The target is a helix-hairpin-helix domain-containing protein from Ferrimonas lipolytica.

Target sequence: MSADKGTTTAAVKAPVSATSKAQSSKNRVNINSASATQLANGLTGIGAKKAQAIVEFRSTHGKFKNINELSKVKGIGAELIAKNIERIAL

Starting nanobody, numbered sequentially along the chain: QVQLQESGGGLVQPGGSLRLSCAASGSLGGVAYVGWYRQAPGKQREPVAISDSSGRTHYAEPVKGRFTISRDNAQNKVYLQMNSLKPEDTAVYYCWLLDKGSNGASWGQGTQVTVSS

All structures and binding outcomes here are computer predictions, not measurements.

The first variant carries S102G in the binder's CDR3, where the serine only grazes target N66 and I67. Per the model, S102G appears to boost binding, and the variant becomes the incumbent. G102 forms a backbone-to-backbone hydrogen bond with target I67, probably because glycine lets the loop bend closer.

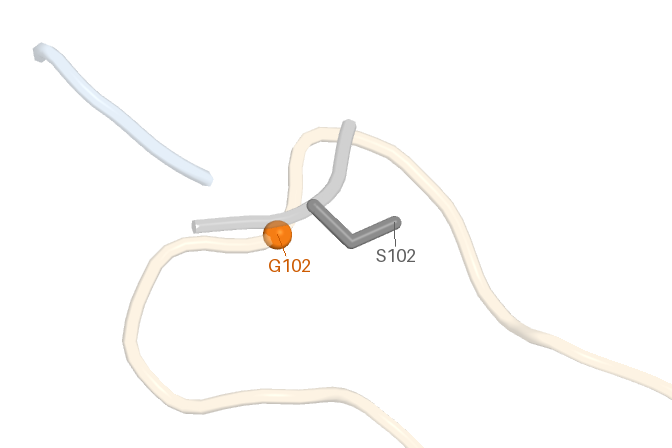
Close-up of S102G, with no target residue near enough to draw; the close-ups show old side chains in gray, new ones in orange and target residues in blue. In every panel, a dashed line is a polar contact in that particular model; the text goes by what most predictions agree on, which may be fewer bonds.

The next variant combines W96D and G102Q in CDR3. W96 rests against target A82 and I85, and G102 holds the backbone bond to target I67. The pair seems highly unfavorable to predicted binding, and the incumbent stays. No reliable pose emerges. A carboxylate is a poor match for a nonpolar helix face, though the loss of glycine may also contribute.

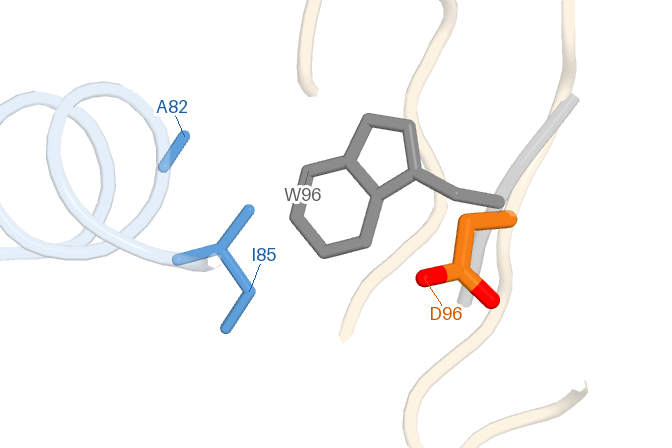
W96D, with the variant laid onto the earlier pose, beside target A82 and I85.

G104R and A105P alter a CDR3 glycine that skims target I67 and an alanine that packs against target I85. In this variant, predicted recognition of the target is far better, and both substitutions are carried forward. The new residues keep those same contacts. Binder Y37 gains a hydrogen bond to the backbone of target K83, while binder L98 loses its packing with target N68 and I85. Proline may stiffen the loop in a useful shape, but neither substitution can be credited alone.

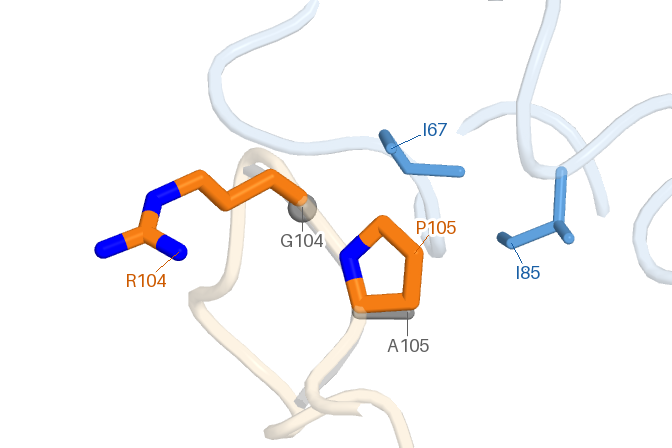
G104R and A105P, with target I67 and I85.

Y33T replaces a CDR1 tyrosine that hydrogen-bonds to target N68 and packs against N68, A78 and I81. Bearing this substitution, the binder is predicted to bind much less strongly, so the incumbent is kept. T33 merely brushes target N68, and the pose shifts. Binder Y37 loses its bond to target K83, while binder K100 gains a backbone bond to target N66. Threonine is probably too short and polar to cover target A78 and I81.

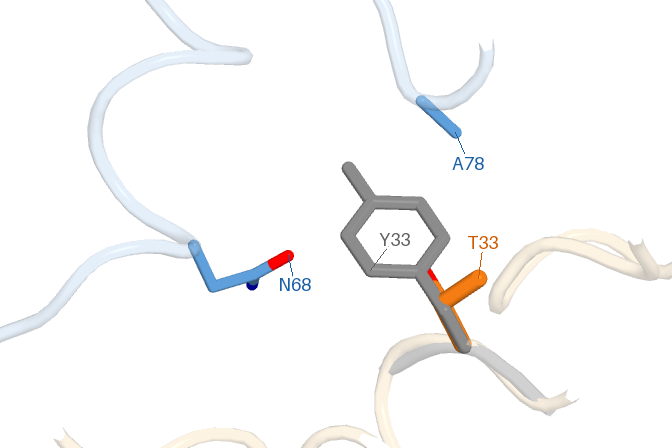
Y33T, with the old binder laid onto the new pose, beside target N68 and A78.

W96E and L98I change the CDR3 residues lying against target A82 and I85 and against target I67, respectively. With both in place, modelled binding falls sharply, and the pair is dropped. The model finds no dependable pose. As with aspartate, an acid at binder position 96 likely clashes with the nonpolar surface, although isoleucine's different branching could also matter.

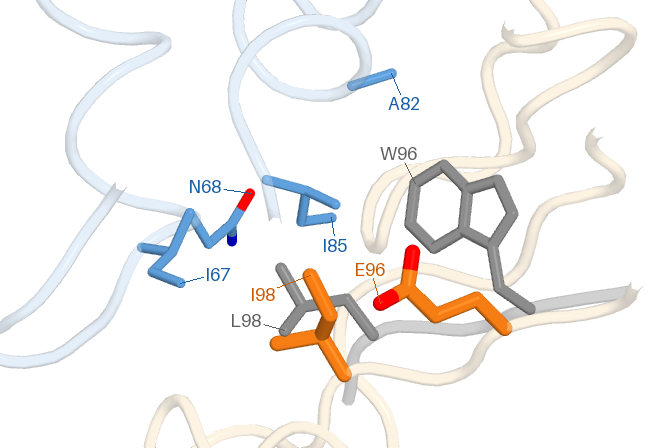
W96E and L98I, with target I67, N68, A82 and I85.

Y33S removes the tyrosine that contacts target N68, A78 and I81, and G101S changes a CDR3 glycine at the fringe of target N66. For this variant, predicted affinity drops far below that of the incumbent, which remains. No pose can be assigned with confidence. Given the threonine result, a small polar side chain at binder position 33 is the likelier cause.

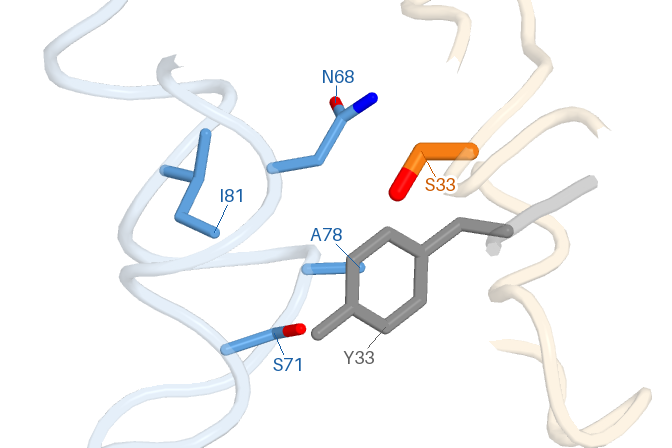
Y33S, with target N68, S71, A78 and I81.

L98W enlarges the leucine resting on target I67, and G101K adds a charge near target N66. Per the model, the pair appears to compromise binding severely, and it is not retained. W98 spreads across target I67, I85, I88 and L90, while K101 makes no lasting contact. Elsewhere, binder Y33 trades target A78 for I67, and binder H58 trades target E79 for A78. Binder S53 gains a hydrogen bond to target N68 as binder A32 loses contact with it. The bulky ring may gain its contacts by displacing the other loops.

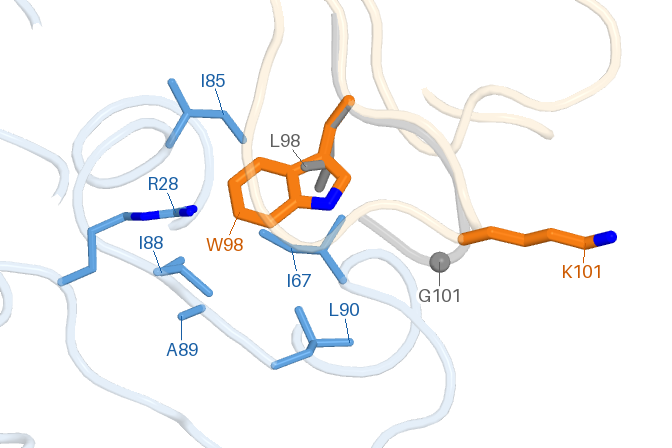
L98W and G101K, with the old binder laid onto the new pose, beside target R28, I67, I85, I88, A89 and L90.

L98F and G101P revisit the same leucine on target I67 and glycine near target N66. It seems that these substitutions, when placed in the incumbent, are strongly unfavorable to predicted binding, and both are discarded. The complex has no trustworthy pose. Phenylalanine may crowd the site, or proline may force an unsuitable turn.

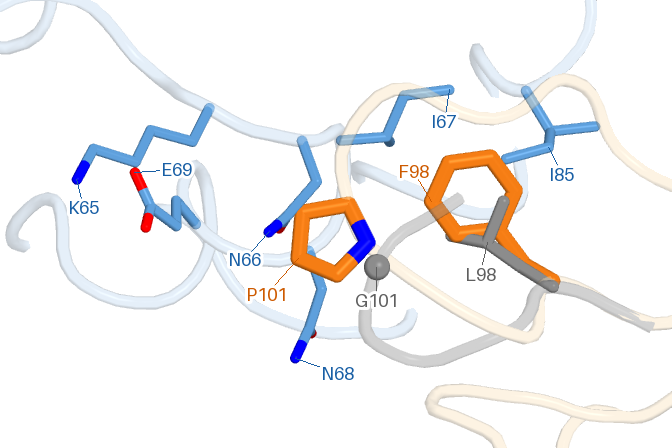
L98F and G101P, with the variant laid onto the earlier pose, beside target residues K65 through E69 and I85.

Y59K changes a CDR2 tyrosine that has only marginal contact with target E79. In the Y59K variant, computed recognition is essentially intact, and the incumbent stands. K59 is equally peripheral, apparently too distant to turn its opposite charge into a salt bridge.

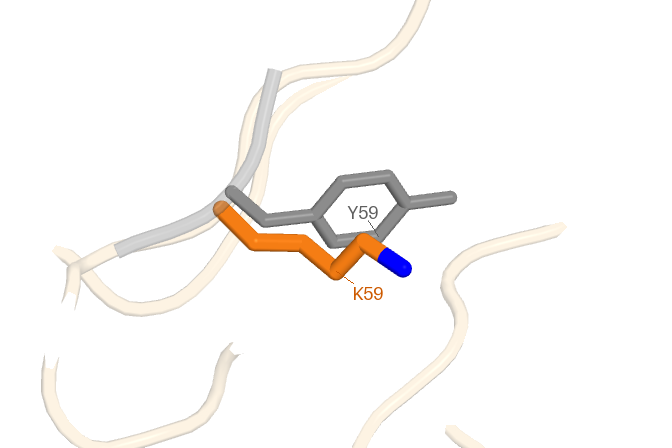
Y59K, with no target residue near enough to draw.

Y33I replaces the tyrosine on target N68, A78 and I81, and N103T replaces a CDR3 asparagine lying against target L90. Bearing both, the binder is expected to bind more strongly, and it becomes the incumbent. I33 gives up target N68 but keeps A78 and I81, and T103 stays on target L90. Binder L98 regains its packing with target N68 and I85. Set beside threonine and serine, isoleucine suggests that nonpolar bulk matters more at position 33 than the hydrogen bond, though the gain cannot be assigned to either substitution.

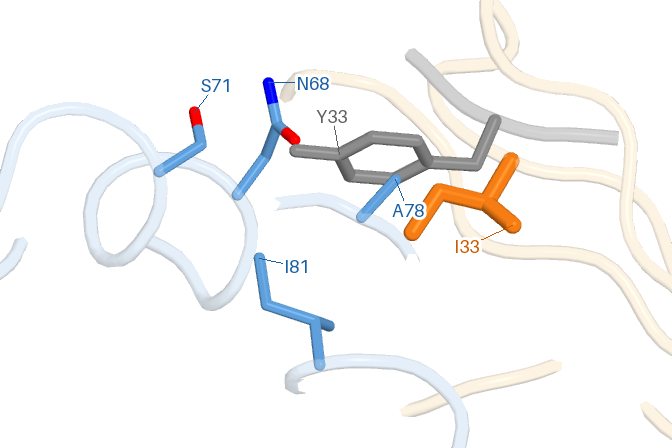
Y33I, with target N68, S71, A78 and I81.

G101Y and G102T add side chains to the glycine near target N66 and the glycine bonded to target I67. With these in place, predicted binding falls steeply, and the incumbent holds. Y101 only skims target N66, and T102 skims N66 and I67 without the backbone bond. Binder Y37 loses its bond to target K83, while binder K100 gains a backbone bond to target N66. The loop may need glycine's flexibility to seat properly.

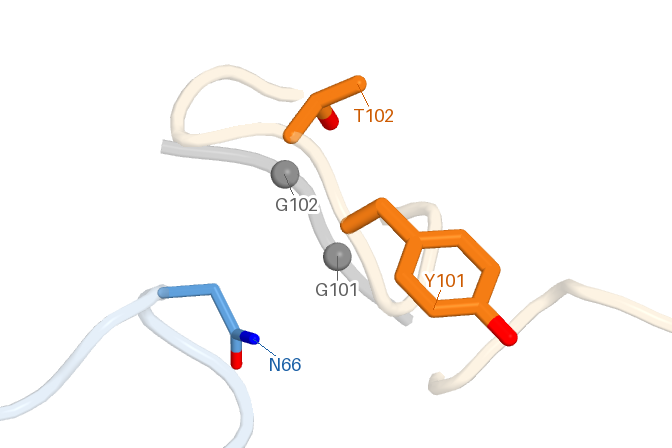
G101Y and G102T, with target N66.

G101N with G102T changes the same glycines beside target N66 and I67. For this variant, modelled affinity is far lower than the incumbent's, and neither substitution is kept. N101 remains marginal to target N66, yet T102 preserves the bond to target I67. Binder I50 adds packing with target E79, and binder K100 again bonds to target N66. These contacts do not explain the decline, although G102T is common to both variants.

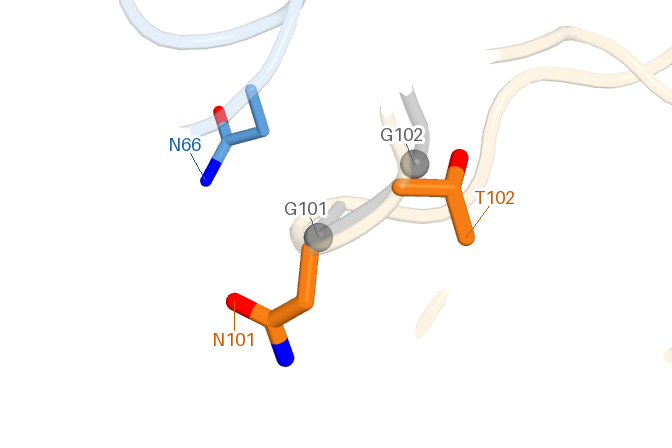
G101N and G102T, with target N66.

G101D alters only the glycine at the edge of target N66. Per the model, it appears to be neutral for binding, and the incumbent is unchanged. D101 makes the same glancing contact. Position 101 can evidently accept a side chain, which points toward position 102 in the two preceding variants.

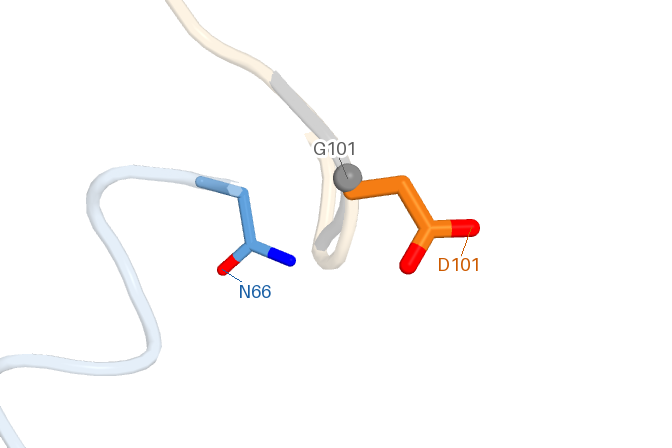
G101D, with target N66.

D52N neutralizes a CDR2 aspartate that grazes target A78, and G102R replaces the glycine bonded to target I67. The combination seems very unfavorable to predicted binding and is set aside. Both contacts persist, and binder I50 and K100 again pick up target E79 and N66, respectively. The contacts offer no explanation. A side chain at position 102 may strain the loop even when its bond survives, but D52N could share responsibility.

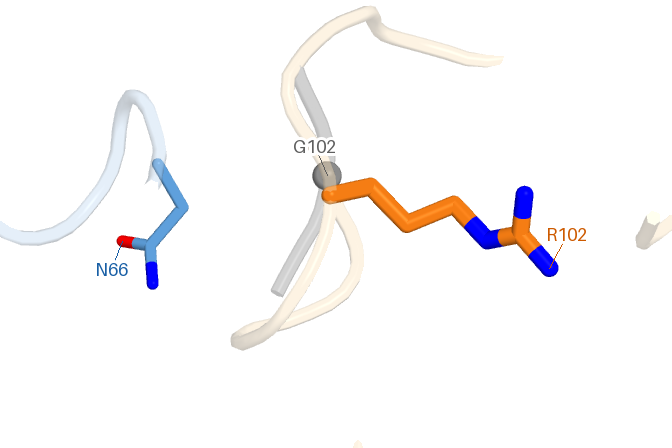
G102R, with target N66.

I33F enlarges the residue on target A78 and I81, while W96V shrinks the one on target A82 and I85. In this variant, predicted recognition is about the same, so the incumbent is retained. V96 has no stable contact, but F33 moves onto target A82 and I85, apparently standing in for the tryptophan. Binder Y37 gains packing with target A82 and loses its bond to K83, and binder L98 leaves target N68. Binder R104 no longer sits near the like-charged target R28.

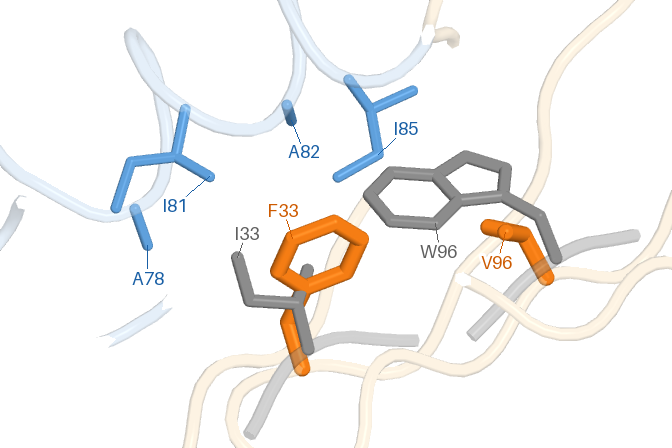
I33F and W96V, with target A78, I81, A82 and I85.

P105Y replaces the CDR3 proline that packs against target I85. Bearing this substitution, the binder is predicted to bind much more weakly, and the incumbent stays. Y105 reaches target I85 and E86, but the pose shifts, and binder W107 loses target I85. Binder Y37 trades its bond to target K83 for packing with A82, binder I50 gains target E79, and binder R104 moves away from target R28. The position probably suits a compact residue that leaves room for W107.

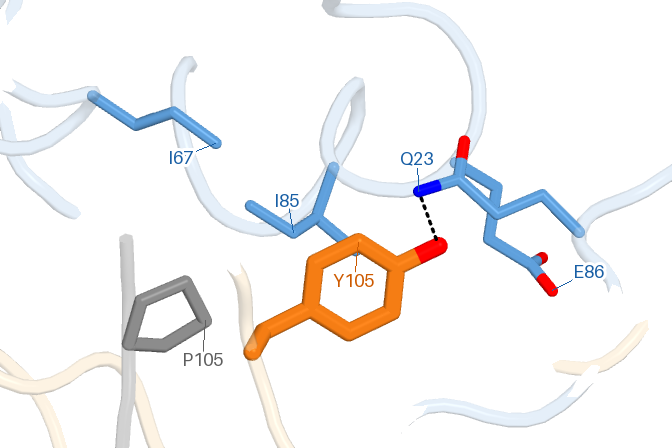
P105Y, with target Q23, I67, I85 and E86.

The best design overall carries Y33I, S102G, N103T, G104R and A105P. It has a confidently modelled interface and is predicted to bind far better than the starting nanobody.

Final sequence: QVQLQESGGGLVQPGGSLRLSCAASGSLGGVAIVGWYRQAPGKQREPVAISDSSGRTHYAEPVKGRFTISRDNAQNKVYLQMNSLKPEDTAVYYCWLLDKGGTRPSWGQGTQVTVSS

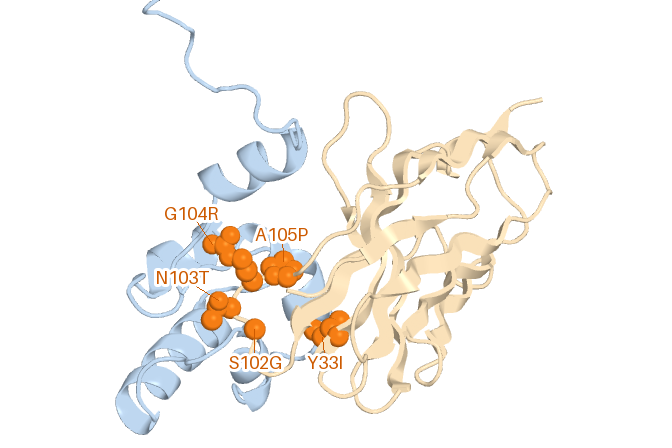
The final complex, with the target in pale blue, the binder in pale orange and side chains that differ from the start as orange spheres.

The predictions favor nonpolar coverage of target I67, A78, I81, A82 and I85. On the binder, this means a sizeable hydrophobic residue at position 33, leucine at 98, compact proline at 105, and tryptophan at 96 unless another ring takes its place. Binder I50 and W107 extend this surface, and T103 covers target L90. Glycine is preferred at binder position 102, where the backbone pairs with target I67. Among positions never varied, binder Y37 bonds to the backbone of target A82 and K83, H58 bonds to target E79, and R45 forms a salt bridge with target E86. Binder positions 59 and 101 tolerate lysine and aspartate, respectively, without predicted benefit.

The predictions disfavor small polar residues at binder position 33 and a bulky ring at 105. They also argue against acids at 96, aromatics at 98 and larger side chains at 102, although that evidence comes mostly from paired substitutions. Additional contacts bring no predicted advantage when they come with a disturbed fit along the target's nonpolar face.